The target is a PIN domain-containing protein from Archaea: MERVVLDTNLFINLMIETELTEKAKFLLKKVVTNYKPIILSNIFEETIFILIREELKVRGNISRFHEVIDYIEKRDYKDMKLYKEFINLLNDLNIEFLTNRFDVSDFKDILEGYRLLPNDALIAATCRFYGIRRIATFDDDFRRVKFLKVVEV

The starting binder is a 76-residue minibinder: MDDDYYYYRYRRYFRHLDRFSSEERRRRIENGFVNRIEFLLEMAVETLDGDPEFTERLLKAIARLIVSYAEFKRER

Predicted structure:
């Protein structure tokens, strides 16, 4: 079964209701039922951080990076739920975790050749390293990457 | 003052989340729980005959998620 990388924005729009939530649900169902769903380590970390920050905004309007750090240093994660539910979702749907891996020369060529931000170039370079050819994302920048296909809604 | 690293990435992809009031953000997070419960249930029904082990996994996930949703609404 062909592997598909699931991008951060898919998970965020699923976990927090937006105008893209219905598209996120459809896209996730399509990947889970027809492909092998993959999450990369940088996508995992980014999603976790965003979910922590968004939950803290509900608890006390904490939004700045130093406020998040101060909260964590003085309190534990015991009462936070969103990132735990995200980890549960990954396990419940058998979404496979892969670490970011790439050849540095590939990263440079991808960054420069497709004019991607470094985190997107990291995703694309990792896909190339593993031979993964599909990504589920709302970020149109990946459509420039000739060796990747964006999964259609 | 905004943190430049997270502001740059957050600003590009997720700045729209900053526009929500605390009340609206809570509502959207609560709706996210409901949306995931509905998503998992729909999948569980669709897999019932063909993959009963996956169906059972999804039903257990739904139960956990319902409890987590109830706890989140109580604000503890």
């Amino acid at each position: 079964m062909e592997r598909v990388v699931l991008d951060t924005n898919l998970f965020i729009n699923l976990m927090i209701e937006t105008e893209l939530t219905e598209k996120a649900k459809f896209l996730l169902k399509k990947v889970v039922t027809n492909y092998k769903p993959i999450i990369l380590s940088n996508i995992f970390e980014e999603t976790i951080f965003i979910l922590i920050r968004e939950e803290l905004k509900v608890r006390g309007n904490i939004s700045r990076f130093h406020e998040v750090i101060d909260y964590i240093e003085k309190r534990d994660y015991k009462d936070m739920k969103l990132y735990k539910e995200f980890i549960n979702l990954l396990n419940d749907l058998n979404i496979e975790f892969l670490t970011n891996r790439f050849d540095v020369s590939d990263f440079k060529d991808i960054l420069e050749g497709y004019r991607l931000l470094p985190n997107d170039a990291l995703i694309a370079a990792t896909c190339r390293f593993y031979g993964i050819r599909r990504i589920a994302t709302f970020d149109d920048d990946f459509r420039r990457v000739k060796f990747l296909k964006v999964v259609e809604v | 003052m905004d943190d430049d690293y997270y502001y740059y990435r957050y600003r590009r992809y997720f700045r729209h989340l900053d526009r929500f009031s605390s009340e609206e953000r809570r509502r959207r997070i609560e709706n996210g729980f409901v949306n995931r419960i509905e998503f998992l249930l729909e999948m569980a029904v669709e897999t019932l005959d063909g993959d009963p082990e996956f169906t059972e996994r999804l039903l257990k996930a739904i139960a956990r998620l319902i409890v987590s949703y109830a706890e989140f609404k109580r604000e503890r």

The site is mostly helical, with nonpolar patches bordered by charges. Binder helix 1 lies against target I12 and I50. Helix 2 runs from target V58 across L14 to L28 and V32, and helix 3 meets target K81, E85 and D92. All structures and binding effects here are computed rather than measured, so they may be mistaken.

The first mutant combines S22V, N35A and S68T, and predicted binding is essentially unchanged. Valine reaches target V58 and N61, while alanine gives up a hydrogen bond to target E17. Threonine keeps serine's bond to target E85 and adds packing on K81. These changes may offset one another, and the starting design stays.

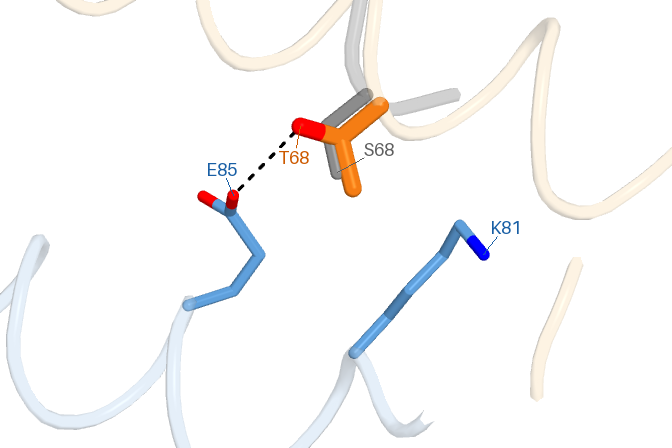
Binder substitution S68T beside target K81 and E85, with the old side chain gray, the new one orange and target residues blue. Dashes in these pictures mark polar contacts in a single prediction; the description keeps to bonds found in a majority of the models.

Y13H, F14Y and D18M also make no real predicted difference. Histidine leaves target D139 to hydrogen-bond with N9. Of phenylalanine's target partners, T8, N9, I12 and I50, tyrosine retains only I50. Methionine removes both a salt bridge to target K57 and a likely repulsion from E54, plausibly an even trade.

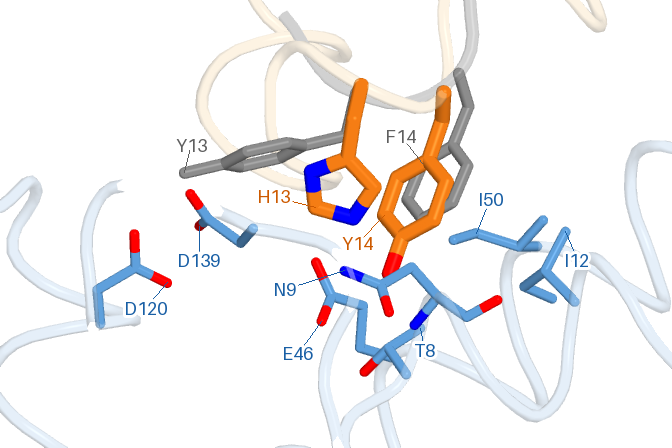
Y13H and F14Y near target T8, N9, I12 and I50.

H16M, R36T and F39L bring a predicted gain. Methionine settles against target T18, while threonine loses arginine's hydrogen bond to the target M15 backbone. Leucine keeps target K25, L28 and K29 and exchanges L93 for L14. It may fit this largely nonpolar surface better than a rigid ring, though its effect is not isolated. This becomes the best design so far.

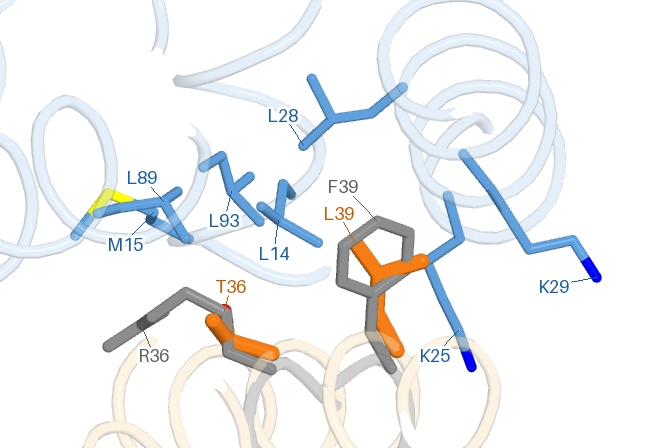
F39L and R36T with target L14, M15, K25, L28, K29 and L93.

Adding Y7P, Y13H and M43I gives a further predicted gain. Proline packs on target F65, where tyrosine had no lasting contact, and may stiffen the binder's loop. Histidine stays against target T8 and I50 and hydrogen-bonds to E46. Isoleucine keeps target K29 and V32, swapping L93 for T33. Y13H was also in a neutral mutant, so it cannot simply take the credit. All three carry forward into the best design so far.

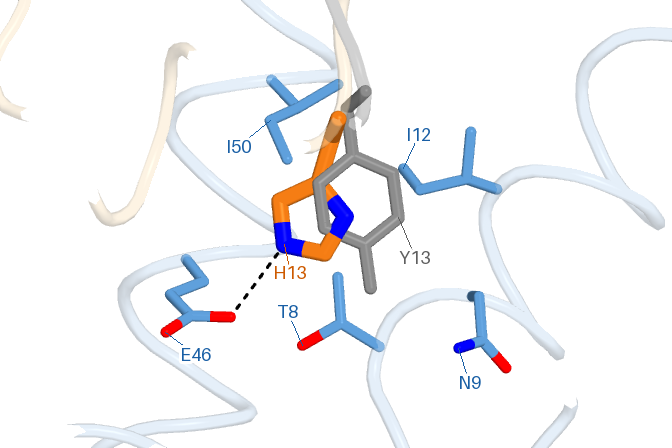
Y13H among target T8, N9, I12, E46 and I50.

With E46D, S68T and R76H, the prediction holds level. The shorter aspartate still pairs with target K29, threonine again touches target K81 and E85, and histidine finds target V58. Chain length seems to matter little for this salt bridge. The best design so far stays, as it does after any tie.

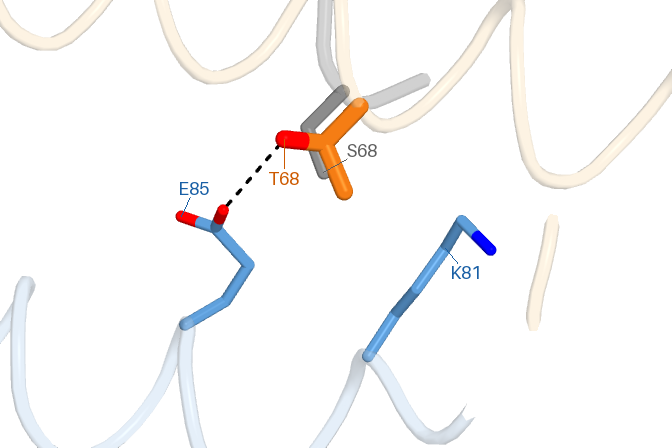
S68T next to target K81 and E85.

R25A, E42D and R57K produce neither a predicted gain nor a loss. Alanine gives up a salt bridge to target E54 but also removes a positive charge near K57, which may compensate. Aspartate preserves the pairing with target K29, and lysine still hydrogen-bonds to the target's N94 and N91 backbone.

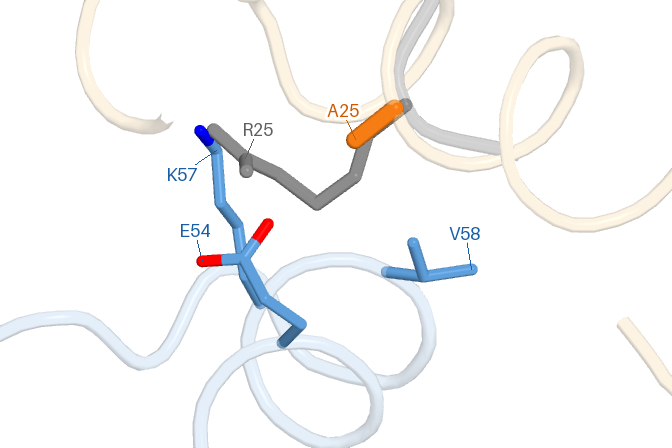
R25A facing target E54, K57 and V58.

Combining E42D and R57K with S68T is likewise neutral in the prediction. Each substitution conserves its chemistry and its main target partners: K29 for the acid, N91 and N94 for the base, and E85 for the hydroxyl.

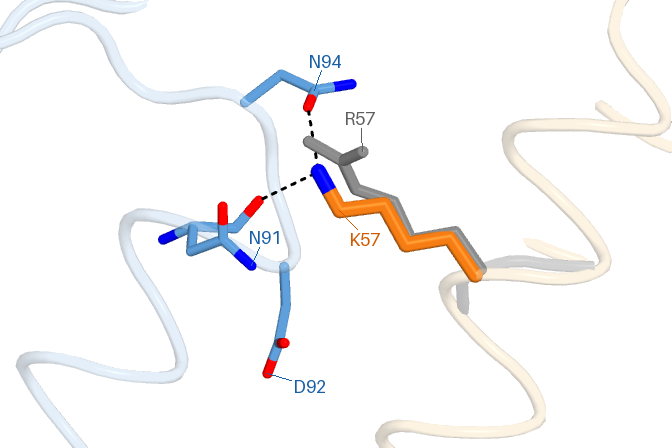
R57K alongside target N91, D92 and N94.

L39Y, F54R and E71I lead to a predicted loss and are dropped. Tyrosine hydrogen-bonds to the target backbone at L28 and K29 but leaves L14. Arginine only grazes target V32 and L93, which phenylalanine covered, and isoleucine cannot form glutamate's salt bridge to target K81. The likely cost is poorer matching: charge on a nonpolar patch, and hydrocarbon beside a charge.

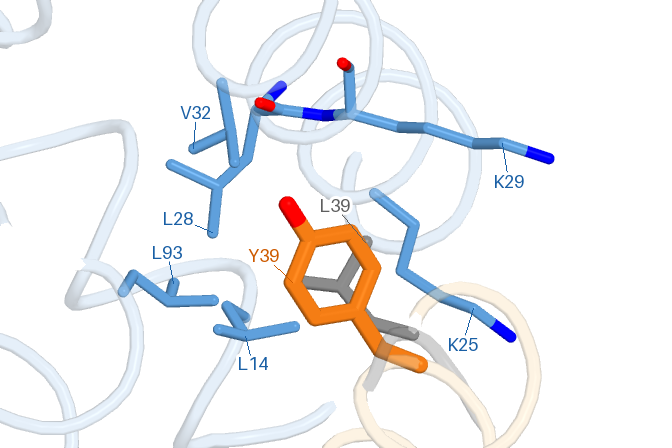
L39Y with target L14, K25, L28, K29, V32 and L93.

For F14E, I29W and T36I the result is a predicted loss, so they are discarded. Glutamate pairs with target R53 and K57 but sits near the like-charged E54. Tryptophan keeps target L82 and trades I16 for E55 and V58, while isoleucine at 36 adds target M15. Repulsion or the bulky ring may outweigh the new contacts.

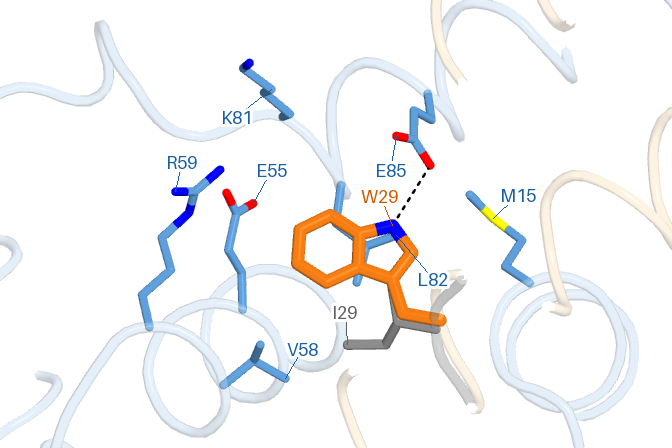
I29W near target E55, V58 and L82.

Y5D, R25A and R76H leave predicted binding about where it was. Binder position 5 only brushes target F65 with either side chain. Alanine again loses target E54 and V58, while histidine rests on V58 and R59. The salt bridge from binder R25 looks dispensable.

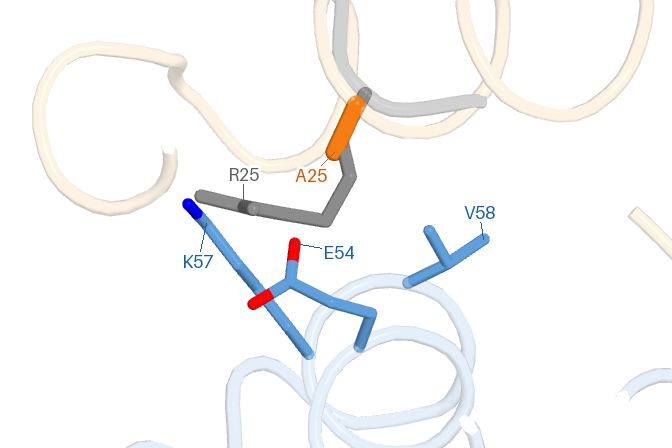
R25A opposite target E54, K57 and V58.

S22V, S68T and R76H amount to a predicted tie. Valine exchanges a hydrogen bond to the target V58 backbone for packing on N61. Threonine adds target K81, and histidine adds V58 and R59. Extra contacts evidently need not improve a design.

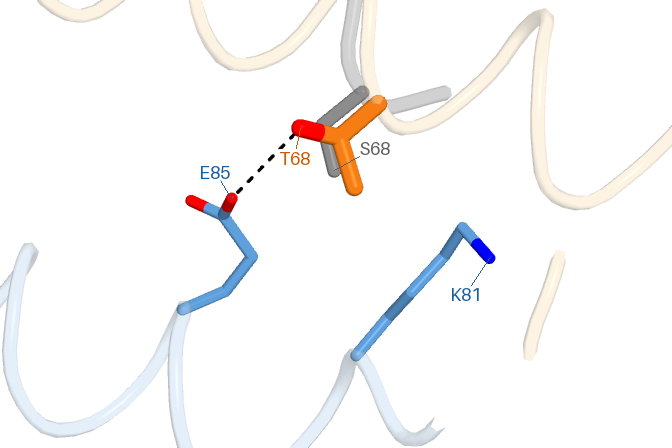
S68T against target K81 and E85.

No appreciable predicted change follows from R25A, E46D and R57K. Alanine touches only target K57, aspartate holds target K29, and lysine keeps hydrogen bonds to target N91 and N94. This agrees with the earlier mutants containing them.

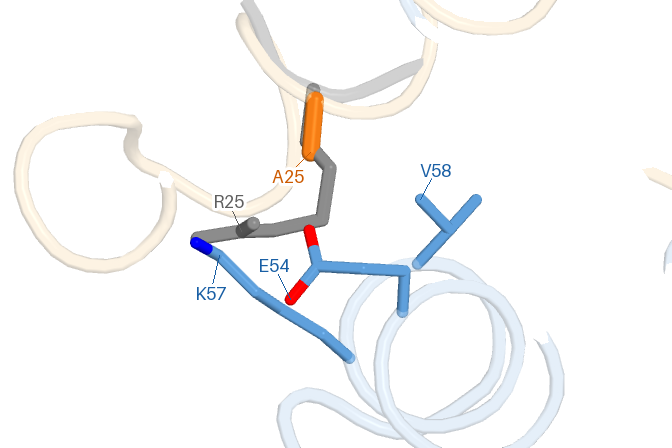
R25A and target E54, K57 and V58.

N35E, T36R and R57Q come out even in predicted binding. Glutamate trades a hydrogen bond to target E17 for a salt bridge to K25, close to the like-charged E22. Arginine regains the target M15 backbone, which suggests R36T was not essential to the earlier gain. Glutamine keeps the bonds to target N91, D92 and N94, so position 57 appears to need a hydrogen-bond donor more than a charge.

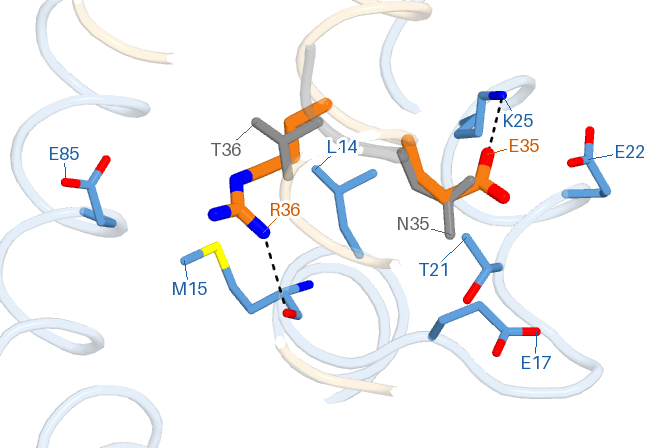
N35E and T36R near target L14, M15, E17, E22 and K25.

R9K, F14E and L17R give a predicted loss and are set aside. Lysine loses arginine's salt bridge to target E45, and glutamate this time finds no stable partner. Arginine at 17 leaves target I16 and puts a charged side chain against nonpolar I12. F14E has now appeared in two losses, making it a suspect, though it is never tested alone.

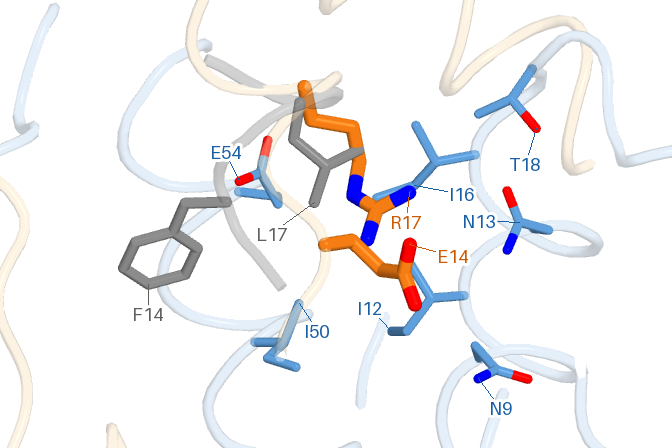
L17R and F14E with target I12, I16, I50 and E54.

With R25Q, F33I and E75L comes a predicted loss, and none is kept. Glutamine still hydrogen-bonds to target E54. Isoleucine loses the ring's packing on target L82 and E85, and leucine forfeits salt bridges to target R59 and K81. Since position 25 tolerates even alanine, the other two substitutions are the likelier causes.

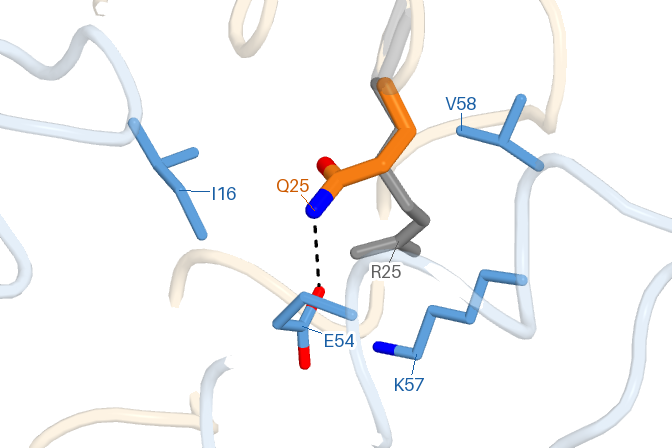
R25Q beside target E54, K57 and V58.

E42I, S68E and F72A have little net predicted effect. Isoleucine touches target K29 without the salt bridge, glutamate puts a like charge beside target E85, and alanine loses target E55 and K81. All three look unfavorable, so the contacts do not explain the tie.

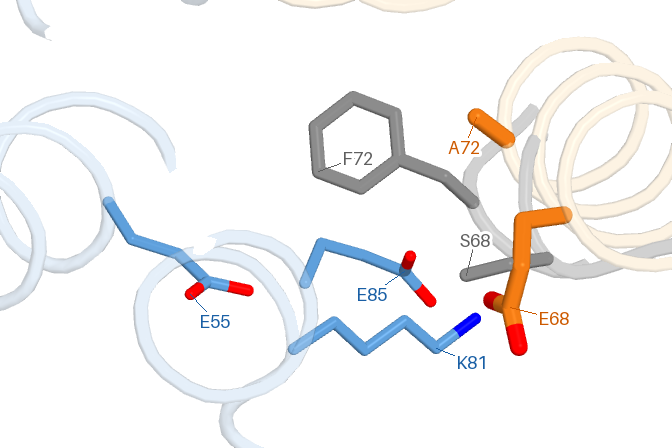
S68E and F72A near target E55, K81 and E85.

The best design overall is the fourth mutant, which carries Y7P, Y13H, H16M, R36T, F39L and M43I and has a confidently predicted interface: MDDDYYPYRYRRHFRMLDRFSSEERRRRIENGFVNTIELLLEIAVETLDGDPEFTERLLKAIARLIVSYAEFKRER

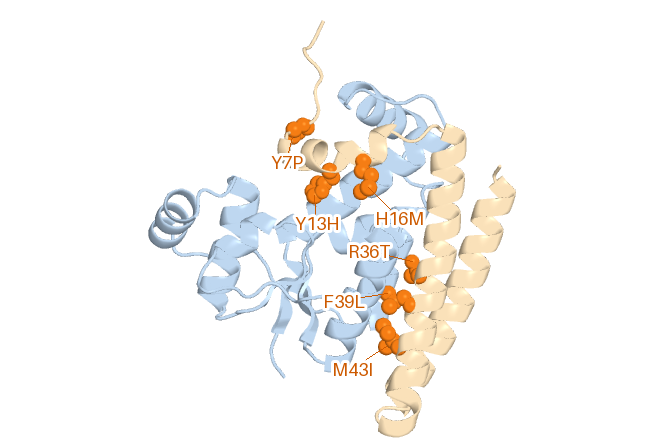
The final complex, with the target pale blue, the binder pale orange and side chains that differ from the start as orange spheres.

Because substitutions always come in groups, the lessons for single positions are inferences. The predictions favor nonpolar binder side chains on the target's nonpolar patches: L39, I43 and F54 over target L14, L28, V32 and L93; I29 and F33 on target L82; L17 on target I12 and I16; and P7 on target F65. Around these they favor complementary polar groups, with binder R9 and H13 facing target E45 and E46, and binder E71 and E75 facing target K81. Binder position 57 accepts several hydrogen-bond donors, and positions 25, 42, 46 and 68 tolerate change.

The predicted losses argue against charges at binder positions 14, 17 and 54, larger rings at 29 and 39, removing the ring at 33, and replacing the acids at 71 and 75 with hydrocarbon.